Designing a minibinder against the GTP-binding protein EngB

The starting design is a 72-residue, three-helix minibinder that lies against a mostly helical surface of EngB from Bacteroidota. The target sequence may represent one domain of that protein.

Target: MVQREKTQKAILAIHNLIIRARMLVFDFSKEQMFELLDEIEYLPALILIEEDETILFENYLKSVCEKYKFTDILRRYYASNG

Starting design: MSRRERLKRELRVIPRDLSVLLDLMLIRAIEDGDPEEIERVKRVARRLKKFFDEIADNLDNPEFFRRVRRRR

Modelled complex:
């Protein structure tokens, strides 16, 4: 139960990141878009590793969201169940 | 349904989302009129497709994911 909820939460956050990136394609520089895409690529691999890797996923998600000021995505991620 | 099958199903949203994003980036590259940008989008799209196919094939292979982590 807990592992499934952590996985669903992580997948939702990545989905929200990609939706946000789609909204910004014409507003970001091409280099910002390629960099964001590279960062998004890495996140799904982190959710599939053992329980210890949840910390790595969360740190990386936080780094990406802070860099681009996607505070709502972070808020939603941490607001899902306790 | 097995845990692997549920995870595979849940993960399918991500390649779908990325496909739309990549199509938009390609449209932008074409509008920019920049052949290097167009080729870069195509190259990234091919790489990502391969990567997500590998993820789906390696859901029960921890060594695969350790290799991905070391890349970063």
């Amino acid at each position: 139960m807990v592992q499934r909820e952590k996985t669903q939460k992580a997948i939702l956050a990545i989905h929200n990141l990609i939706i946000r990136a789609r909204m910004l394609v014409f507003d970001f520089s091409k280099e910002q878009m390629f960099e964001l895409l590279d960062e998004i690529e890495y996140l799904p691999a982190l959710i599939l590793i053992e329980e210890d890797e949840t910390i790595l996923f969360e740190n990386y998600l936080k780094s990406v969201c802070e860099k681009y000021k996607f505070t709502d995505i972070l808020r939603r991620y941490y607001a899902s169940n306790g | 349904m097995s845990r692997r099958e549920r995870l595979k199903r849940e993960l399918r949203v991500i390649p779908r989302d990325l496909s739309v994003l990549l199509d938009l980036m390609l449209i932008r590259a074409i509008e920019d009129g920049d052949p290097e940008e167009i080729e870069r989008v195509k190259r990234v799209a091919r790489r990502l497709k391969k990567f997500f196919d590998e993820i789906a094939d390696n859901l029960d292979n921890p060594e695969f994911f350790r290799r991905v982590r070391r890349r970063r």

All structures and outcomes here are computed, and none has been checked by experiment.

The binder's first helix runs along a hydrophobic strip that includes target Ile11, Ile14, Ile18 and Val25, bordered by target His15 and Arg22. Its second helix covers target Phe34 and forms salt bridges with nearby acidic residues. Its third helix and tail reach target Tyr42, Ala45, Leu48 and Ile49. Each design below edits the template, meaning the best binder so far, and is compared with it.

1. What does R28Q+V68L do? Binder Arg28 hydrogen-bonds to the backbone of target Val25 and Phe28 and rests against Val25, Phe26, Ser29 and Lys30. Binder Val68, in the third helix, touches target Ala45. Result: Predicted affinity is about the same, and the template stays. Gln28 keeps the bond to target Val25 and the contact with Phe26, while Leu68 still meets target Ala45. Both replacements seem to preserve enough of the original roles.

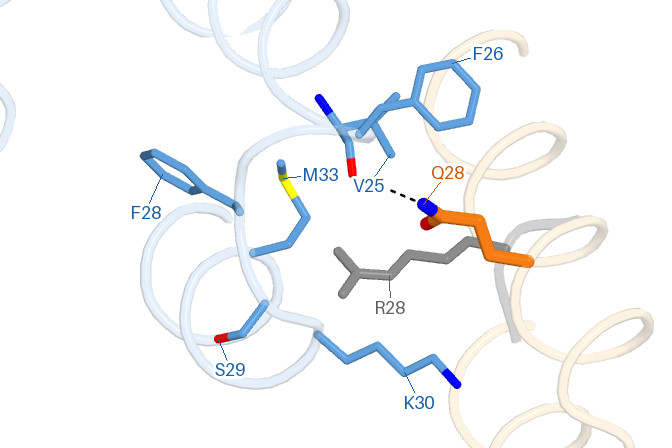
R28Q beside target Val25, Phe26 and Phe28, with the old side chain gray, the new one orange and target residues blue. Dashes in these pictures mark polar contacts in a single prediction; the description keeps to bonds found in a majority of the models.

2. How does R28L+F65Y fare? It replaces the same hydrogen-bonding arginine, along with binder Phe65, which lies on target Leu48 and Ile49. Result: The design is far inferior by the score. Leu28 touches only target Val25, and Tyr65 has no consistent partner. Leucine's side chain cannot donate hydrogen bonds, and tyrosine's hydroxyl may suit the hydrophobic patch poorly, so either edit could be responsible.

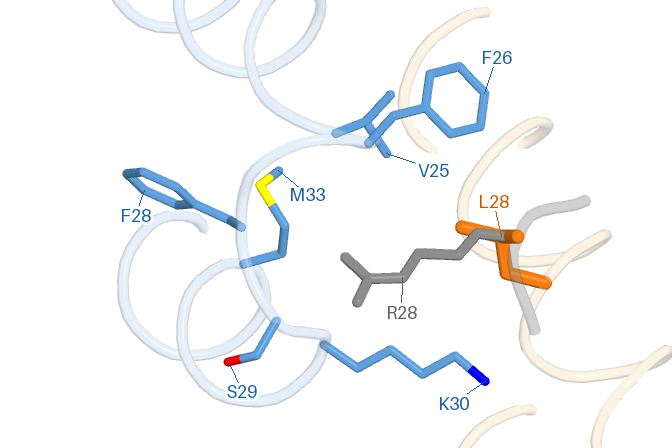
R28L near target Val25, Phe26, Phe28 and Lys30.

3. What follows from L48V+I55M in the second helix? Binder Leu48 contacts target Leu37 and Glu41, while binder Ile55 only grazes target Leu48. Result: Predicted affinity is higher, and both edits enter the template. Val48 largely withdraws from the target, and Met55 reaches target Ala45. Flexible methionine may cover that small hydrophobic site well, but the two edits' effects cannot be separated.

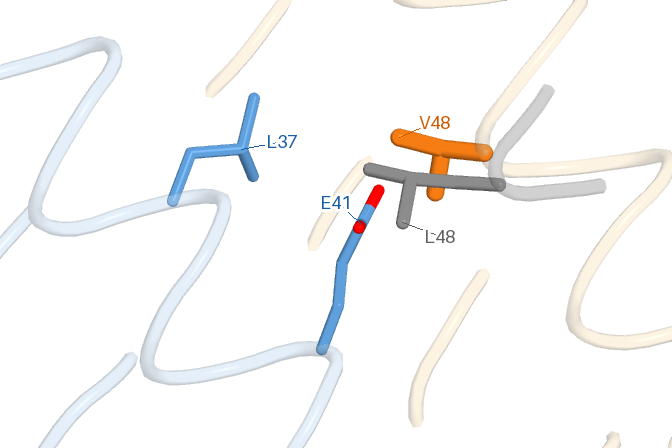
L48V with target Leu37 and Glu41.

4. What happens when E37K reverses a charge in the second helix? Binder Glu37 sits against target Lys30 and Phe34. Result: The edit is predicted to destabilize the complex greatly. Lys37 keeps only the contact with target Phe34, the binder shifts position, and binder Met25 loses that same phenylalanine. Placing a positive charge near target Lys30 is a likely cause.

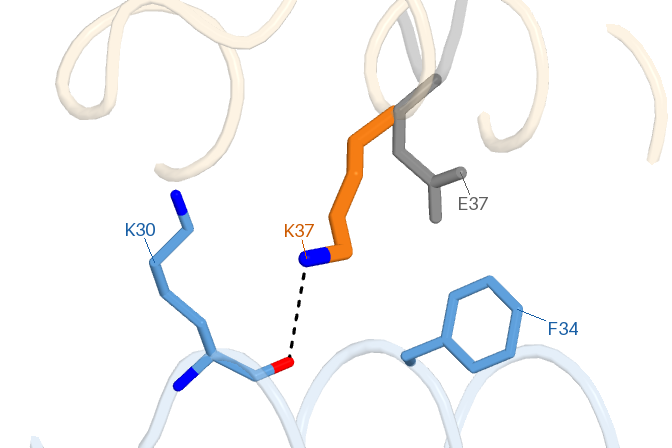
E37K with target Lys30 and Phe34, the old binder superimposed on the new pose.

5. Does the length of an acidic side chain matter in D32E? Binder Asp32, in the first helix, forms a salt bridge with target Lys30. Result: Predicted affinity is essentially unchanged, so the template keeps aspartate. Glu32 makes the same bridge, suggesting that the flexible lysine can accommodate either length.

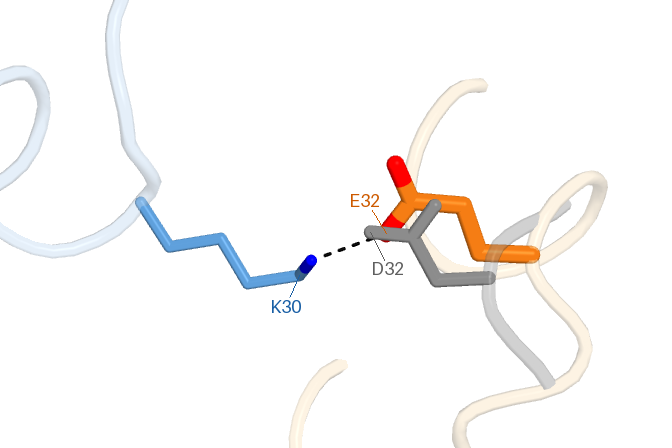
D32E next to target Lys30.

6. What does R69E+R72F do at the binder's far end? Arg69 touches target Ile49 and Leu56, while Arg72 lies on target Tyr42 and hydrogen-bonds to the backbone of Asp38. Result: The design is inferior by the score. Glu69 retains only target Ile49, and Phe72 meets target Tyr42, Leu46 and Tyr60. The added aromatic packing may not repay the loss of a hydrogen bond and two positive charges near an acidic surface.

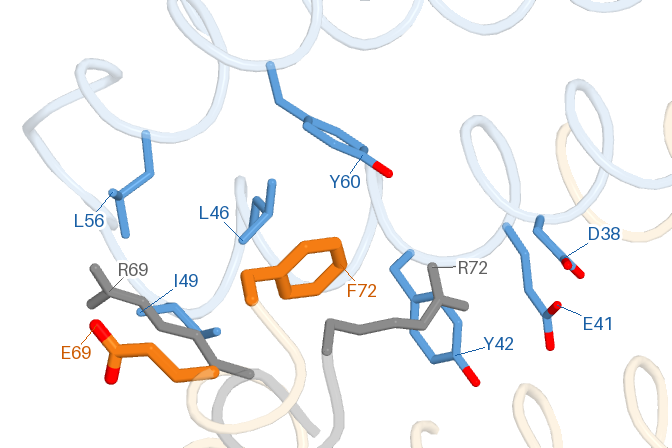
R69E+R72F among target Asp38, Tyr42, Leu46, Ile49, Leu56 and Tyr60.

7. How does the first helix respond to L21E? Binder Leu21 contacts target Ala21, Arg22 and Met33. Result: The edit is predicted to stabilize the complex and is carried forward. Glu21 forms a salt bridge with target Arg22, hydrogen-bonds to its backbone, and fits against target Ile18, Ala21, Arg22, Val25 and Leu37. Glutamate probably suits this mixed site because its methylene groups can pack while its carboxylate finds polar partners.

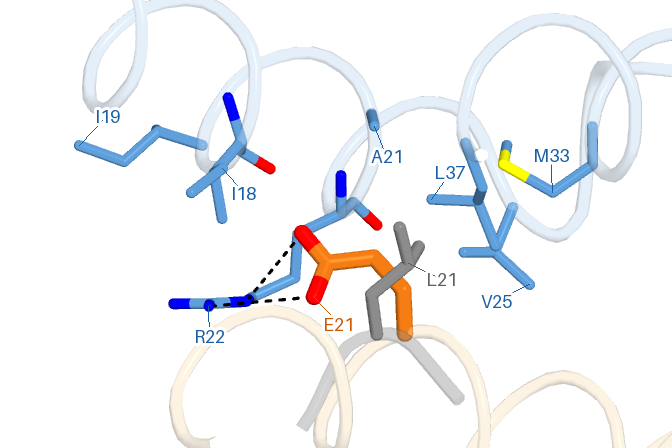
L21E among target Ile18, Ala21, Arg22, Val25 and Leu37.

8. What is the effect of L7R, early in the first helix? Binder Leu7 nestles among target Thr7, Ile11, Ile47 and Leu48. Result: Predicted affinity is far lower. The binder can no longer be placed reliably, so its new contacts are unknown. A long, charged side chain is probably a poor match for this largely hydrophobic pocket.

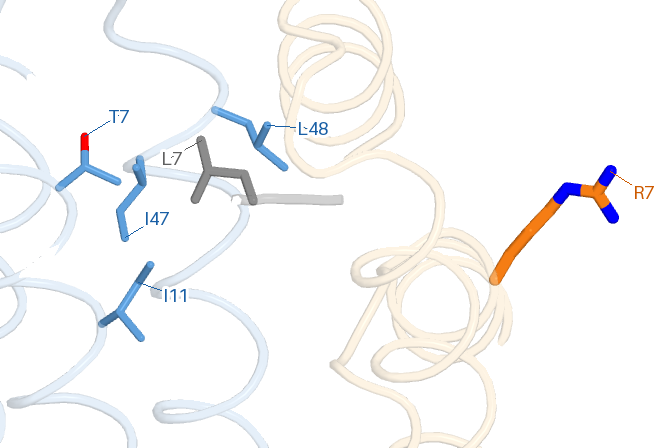
L7R superimposed on the template's pose, with target Thr7, Ile11, Ile47 and Leu48.

9. What comes of V13G+S19Q, both in the first helix? Binder Val13 just brushes target His15, and binder Ser19 has no lasting target contact. Result: The design is inferior by the score. Neither new residue engages the target steadily, and binder Arg3 and Arg6 lose packing against target Thr7 and Ile11, respectively. Glycine may loosen the helix that positions them.

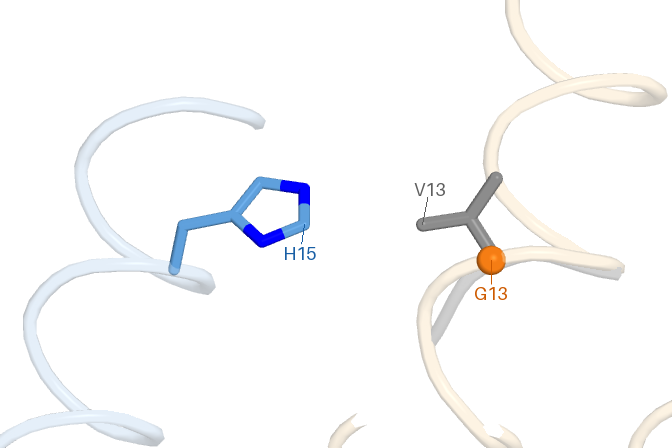
V13G beside target His15.

10. How does E10D+N61D compare? Binder Glu10 lies against target Ile11 and hydrogen-bonds to His15, while binder Asn61 sits in a loop with no regular target partner. Result: Predicted affinity is much lower. Asp10 still touches target Ile11 but loses the hydrogen bond, and binder Arg3 loses target Gln3 and Thr7. Asp61 remains unengaged. Aspartate at position 10 may be too short to reach the histidine, though the loop edit could contribute.

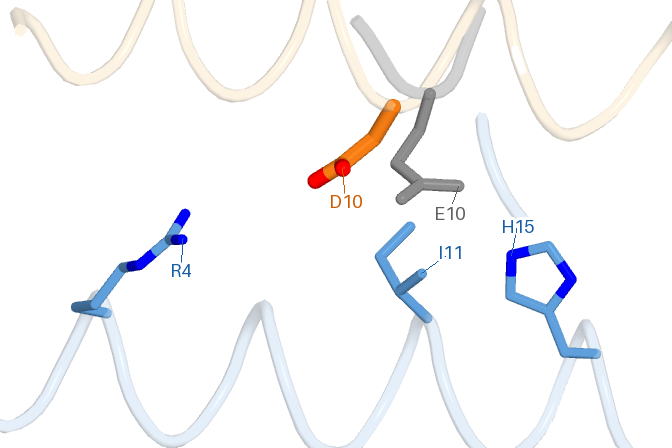
E10D with target Arg4, Ile11 and His15.

11. What does the smaller side chain of L24A change? Binder Leu24, in the first helix, covers target Val25 and Phe26. Result: The edit is predicted to destabilize the complex. Ala24 reaches only target Val25, which suggests that leucine's extra reach to the aromatic residue is useful.

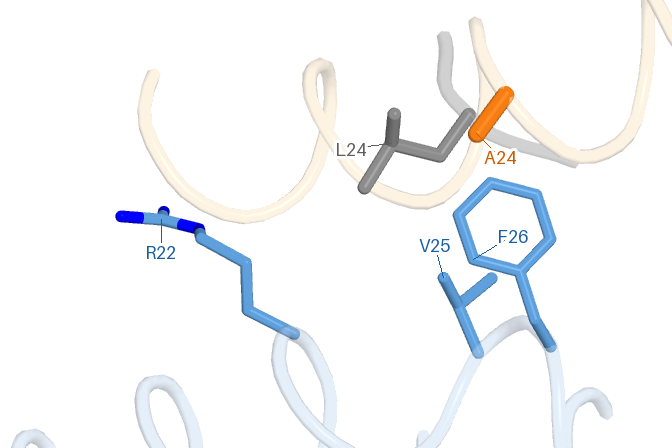
L24A near target Arg22, Val25 and Phe26.

12. What does V13G do alone? Binder Val13 makes only glancing contact with target His15. Result: The design is far inferior by the score. Gly13 still skims the histidine, but binder Arg3 loses its hydrogen bonds to target Thr7 and Ile47. Glycine's low helix propensity again offers a plausible reason. The contacts do not explain why the loss is milder alongside S19Q.

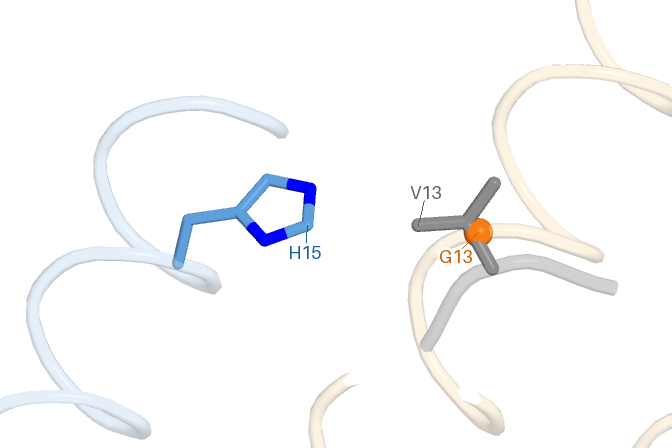
V13G and target His15.

13. What happens with L7R+E31R, at opposite ends of the first helix? Binder Leu7 occupies the pocket of target Thr7, Ile11, Ile47 and Leu48, while binder Glu31 has no persistent target contact. Result: Predicted affinity is much lower, and no dependable arrangement of the complex emerges. L7R does this by itself, so the role of E31R cannot be judged here.

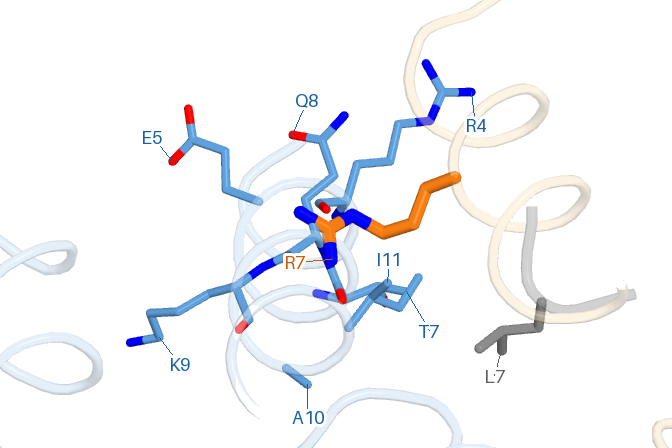
L7R overlaid on the template's pose, with target Arg4, Thr7, Gln8 and Ile11.

14. How does the larger ring of F52W perform? Binder Phe52, in the second helix, rests on target Glu41 and Pro44. Result: The edit is predicted to destabilize the complex strongly. Trp52 keeps only target Pro44. Other binder residues gain contacts nearby, but binder Arg3 loses target Thr7 and Glu51. The extra bulk may alter how the helices sit on the target.

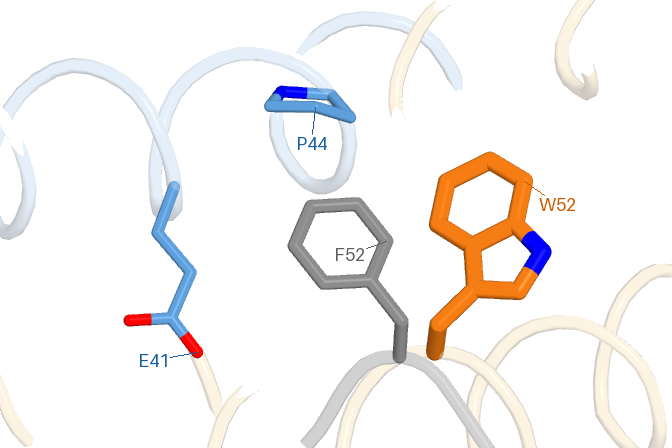
F52W against target Glu41 and Pro44.

15. What does L7R+N61D yield? Binder Leu7 contacts target Thr7, Ile11, Ile47 and Leu48, and the binder's loop residue Asn61 has no steady partner. Result: The design is far inferior by the score. Arg7 only grazes target Leu48 and Glu50, Asp61 stays unengaged, and binder Arg3 loses target Gln3 and Thr7. The vacated leucine pocket is probably enough to explain the drop.

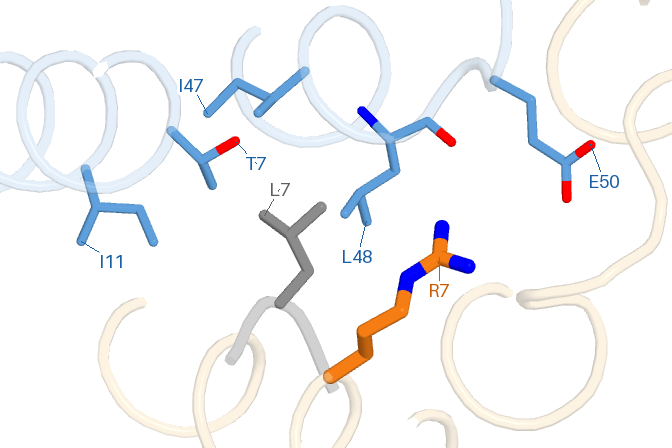
L7R with target Thr7, Ile11, Ile47, Leu48 and Glu50.

16. What does E31R do by itself? Binder Glu31 makes no sustained contact with the target. Result: Predicted affinity is lower. Arg31 lightly brushes target Phe26, and the other contacts hold, leaving the decline unexplained. Altered charge balance is one possibility.

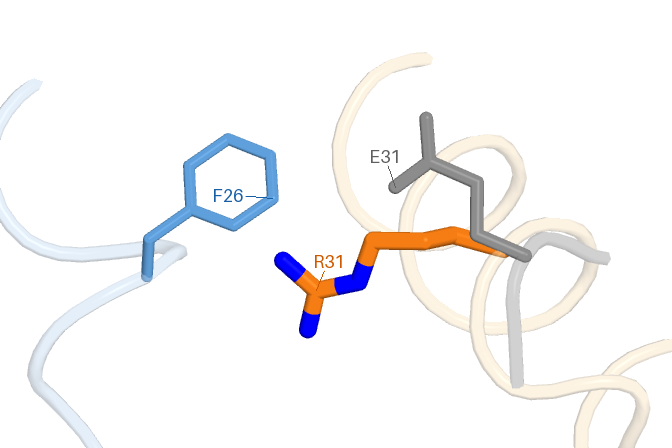
E31R near target Phe26.

17. How does L7R+V20A turn out? Binder Leu7 sits among target Thr7, Ile11, Ile47 and Leu48, and binder Val20 leans on target Arg22. Result: The pair is predicted to destabilize the complex severely, and the binder's placement is too uncertain to assign contacts. This matches L7R alone and reveals little about alanine at position 20.

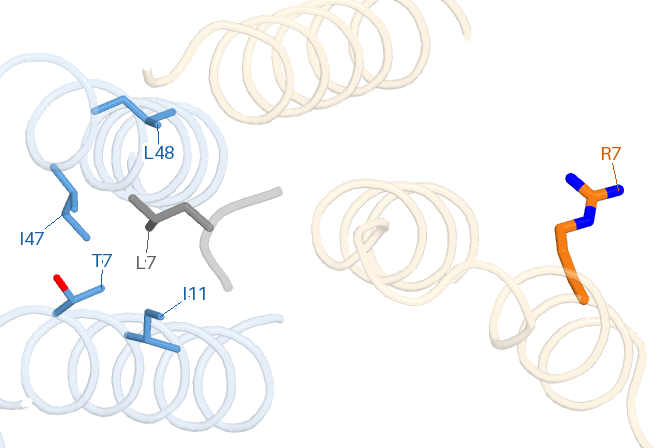
L7R aligned to the template's pose, beside target Thr7, Ile11, Ile47 and Leu48.

18. What does exchanging hydrophobic residues with M25I do? Binder Met25, in the first helix, contacts target Met33 and Phe34. Result: Predicted affinity is far lower, with no trustworthy binding position. Isoleucine is shorter and branches close to the backbone, so it may not fit a space that flexible methionine can reach.

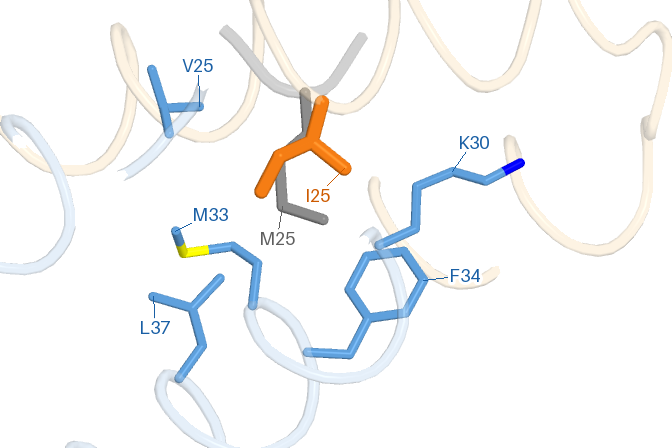
M25I among target Val25, Met33, Phe34 and Leu37.

19. What is the outcome of L7R+E21L? Binder Leu7 fills its pocket beside target Ile11 and Leu48, while binder Glu21 pairs with target Arg22 and touches Ile18, Ala21, Val25 and Leu37. Result: The design is inferior by the score. Arg7 lies against target Leu48 and hydrogen-bonds to its backbone, while Leu21 touches only target Ala21 and Arg22. Both sites lose contacts, which probably accounts for the decline. The new backbone bond may soften it, but why this design suffers less than the others containing L7R is unclear.

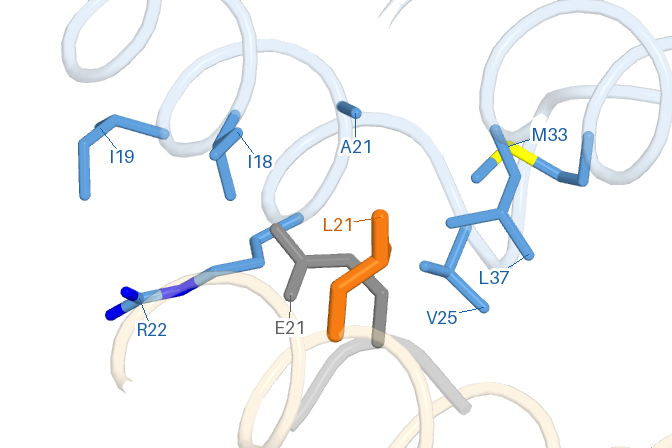
E21L among target Ile18, Ala21, Arg22, Val25 and Leu37.

The best design overall is design 7, which carries L21E+L48V+I55M. Its predicted affinity is far higher than that of the starting design, and its interface is modelled with confidence.

Final design: MSRRERLKRELRVIPRDLSVELDLMLIRAIEDGDPEEIERVKRVARRVKKFFDEMADNLDNPEFFRRVRRRR

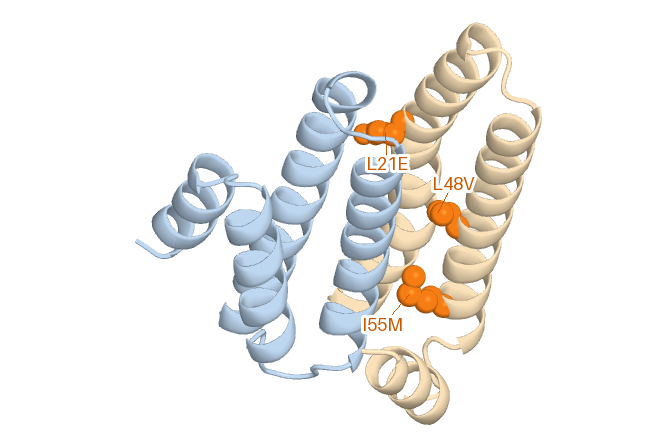
The whole final complex, with the target pale blue, the binder pale orange and the side chains that differ from the start as orange spheres.

What does this target want from a binder? The predictions favor a well-formed first helix with hydrophobic side chains of the right shape: Leu7 in the pocket of target Ile11, Ile47 and Leu48, Leu24 across target Val25 and Phe26, and Met25 against target Met33 and Phe34. Alongside these, they favor glutamate at binder position 21, paired with target Arg22. Binder Glu10 and a hydrogen-bond donor at position 28 also appear useful, although that evidence comes from paired edits.

Further along the binder, the predictions favor Glu37 near target Lys30, Phe52 on target Pro44, and the binder's Val48 and Met55 as a pair. Paired edits give more tentative support for keeping binder Phe65, Arg69 and Arg72, while either acidic residue serves at position 32. The binder substitutions to avoid are arginine at 7 or 31, glycine at 13, alanine at 24, isoleucine at 25, lysine at 37 and tryptophan at 52. Positions 13 and 31 show that even a residue with little target contact can matter to predicted affinity.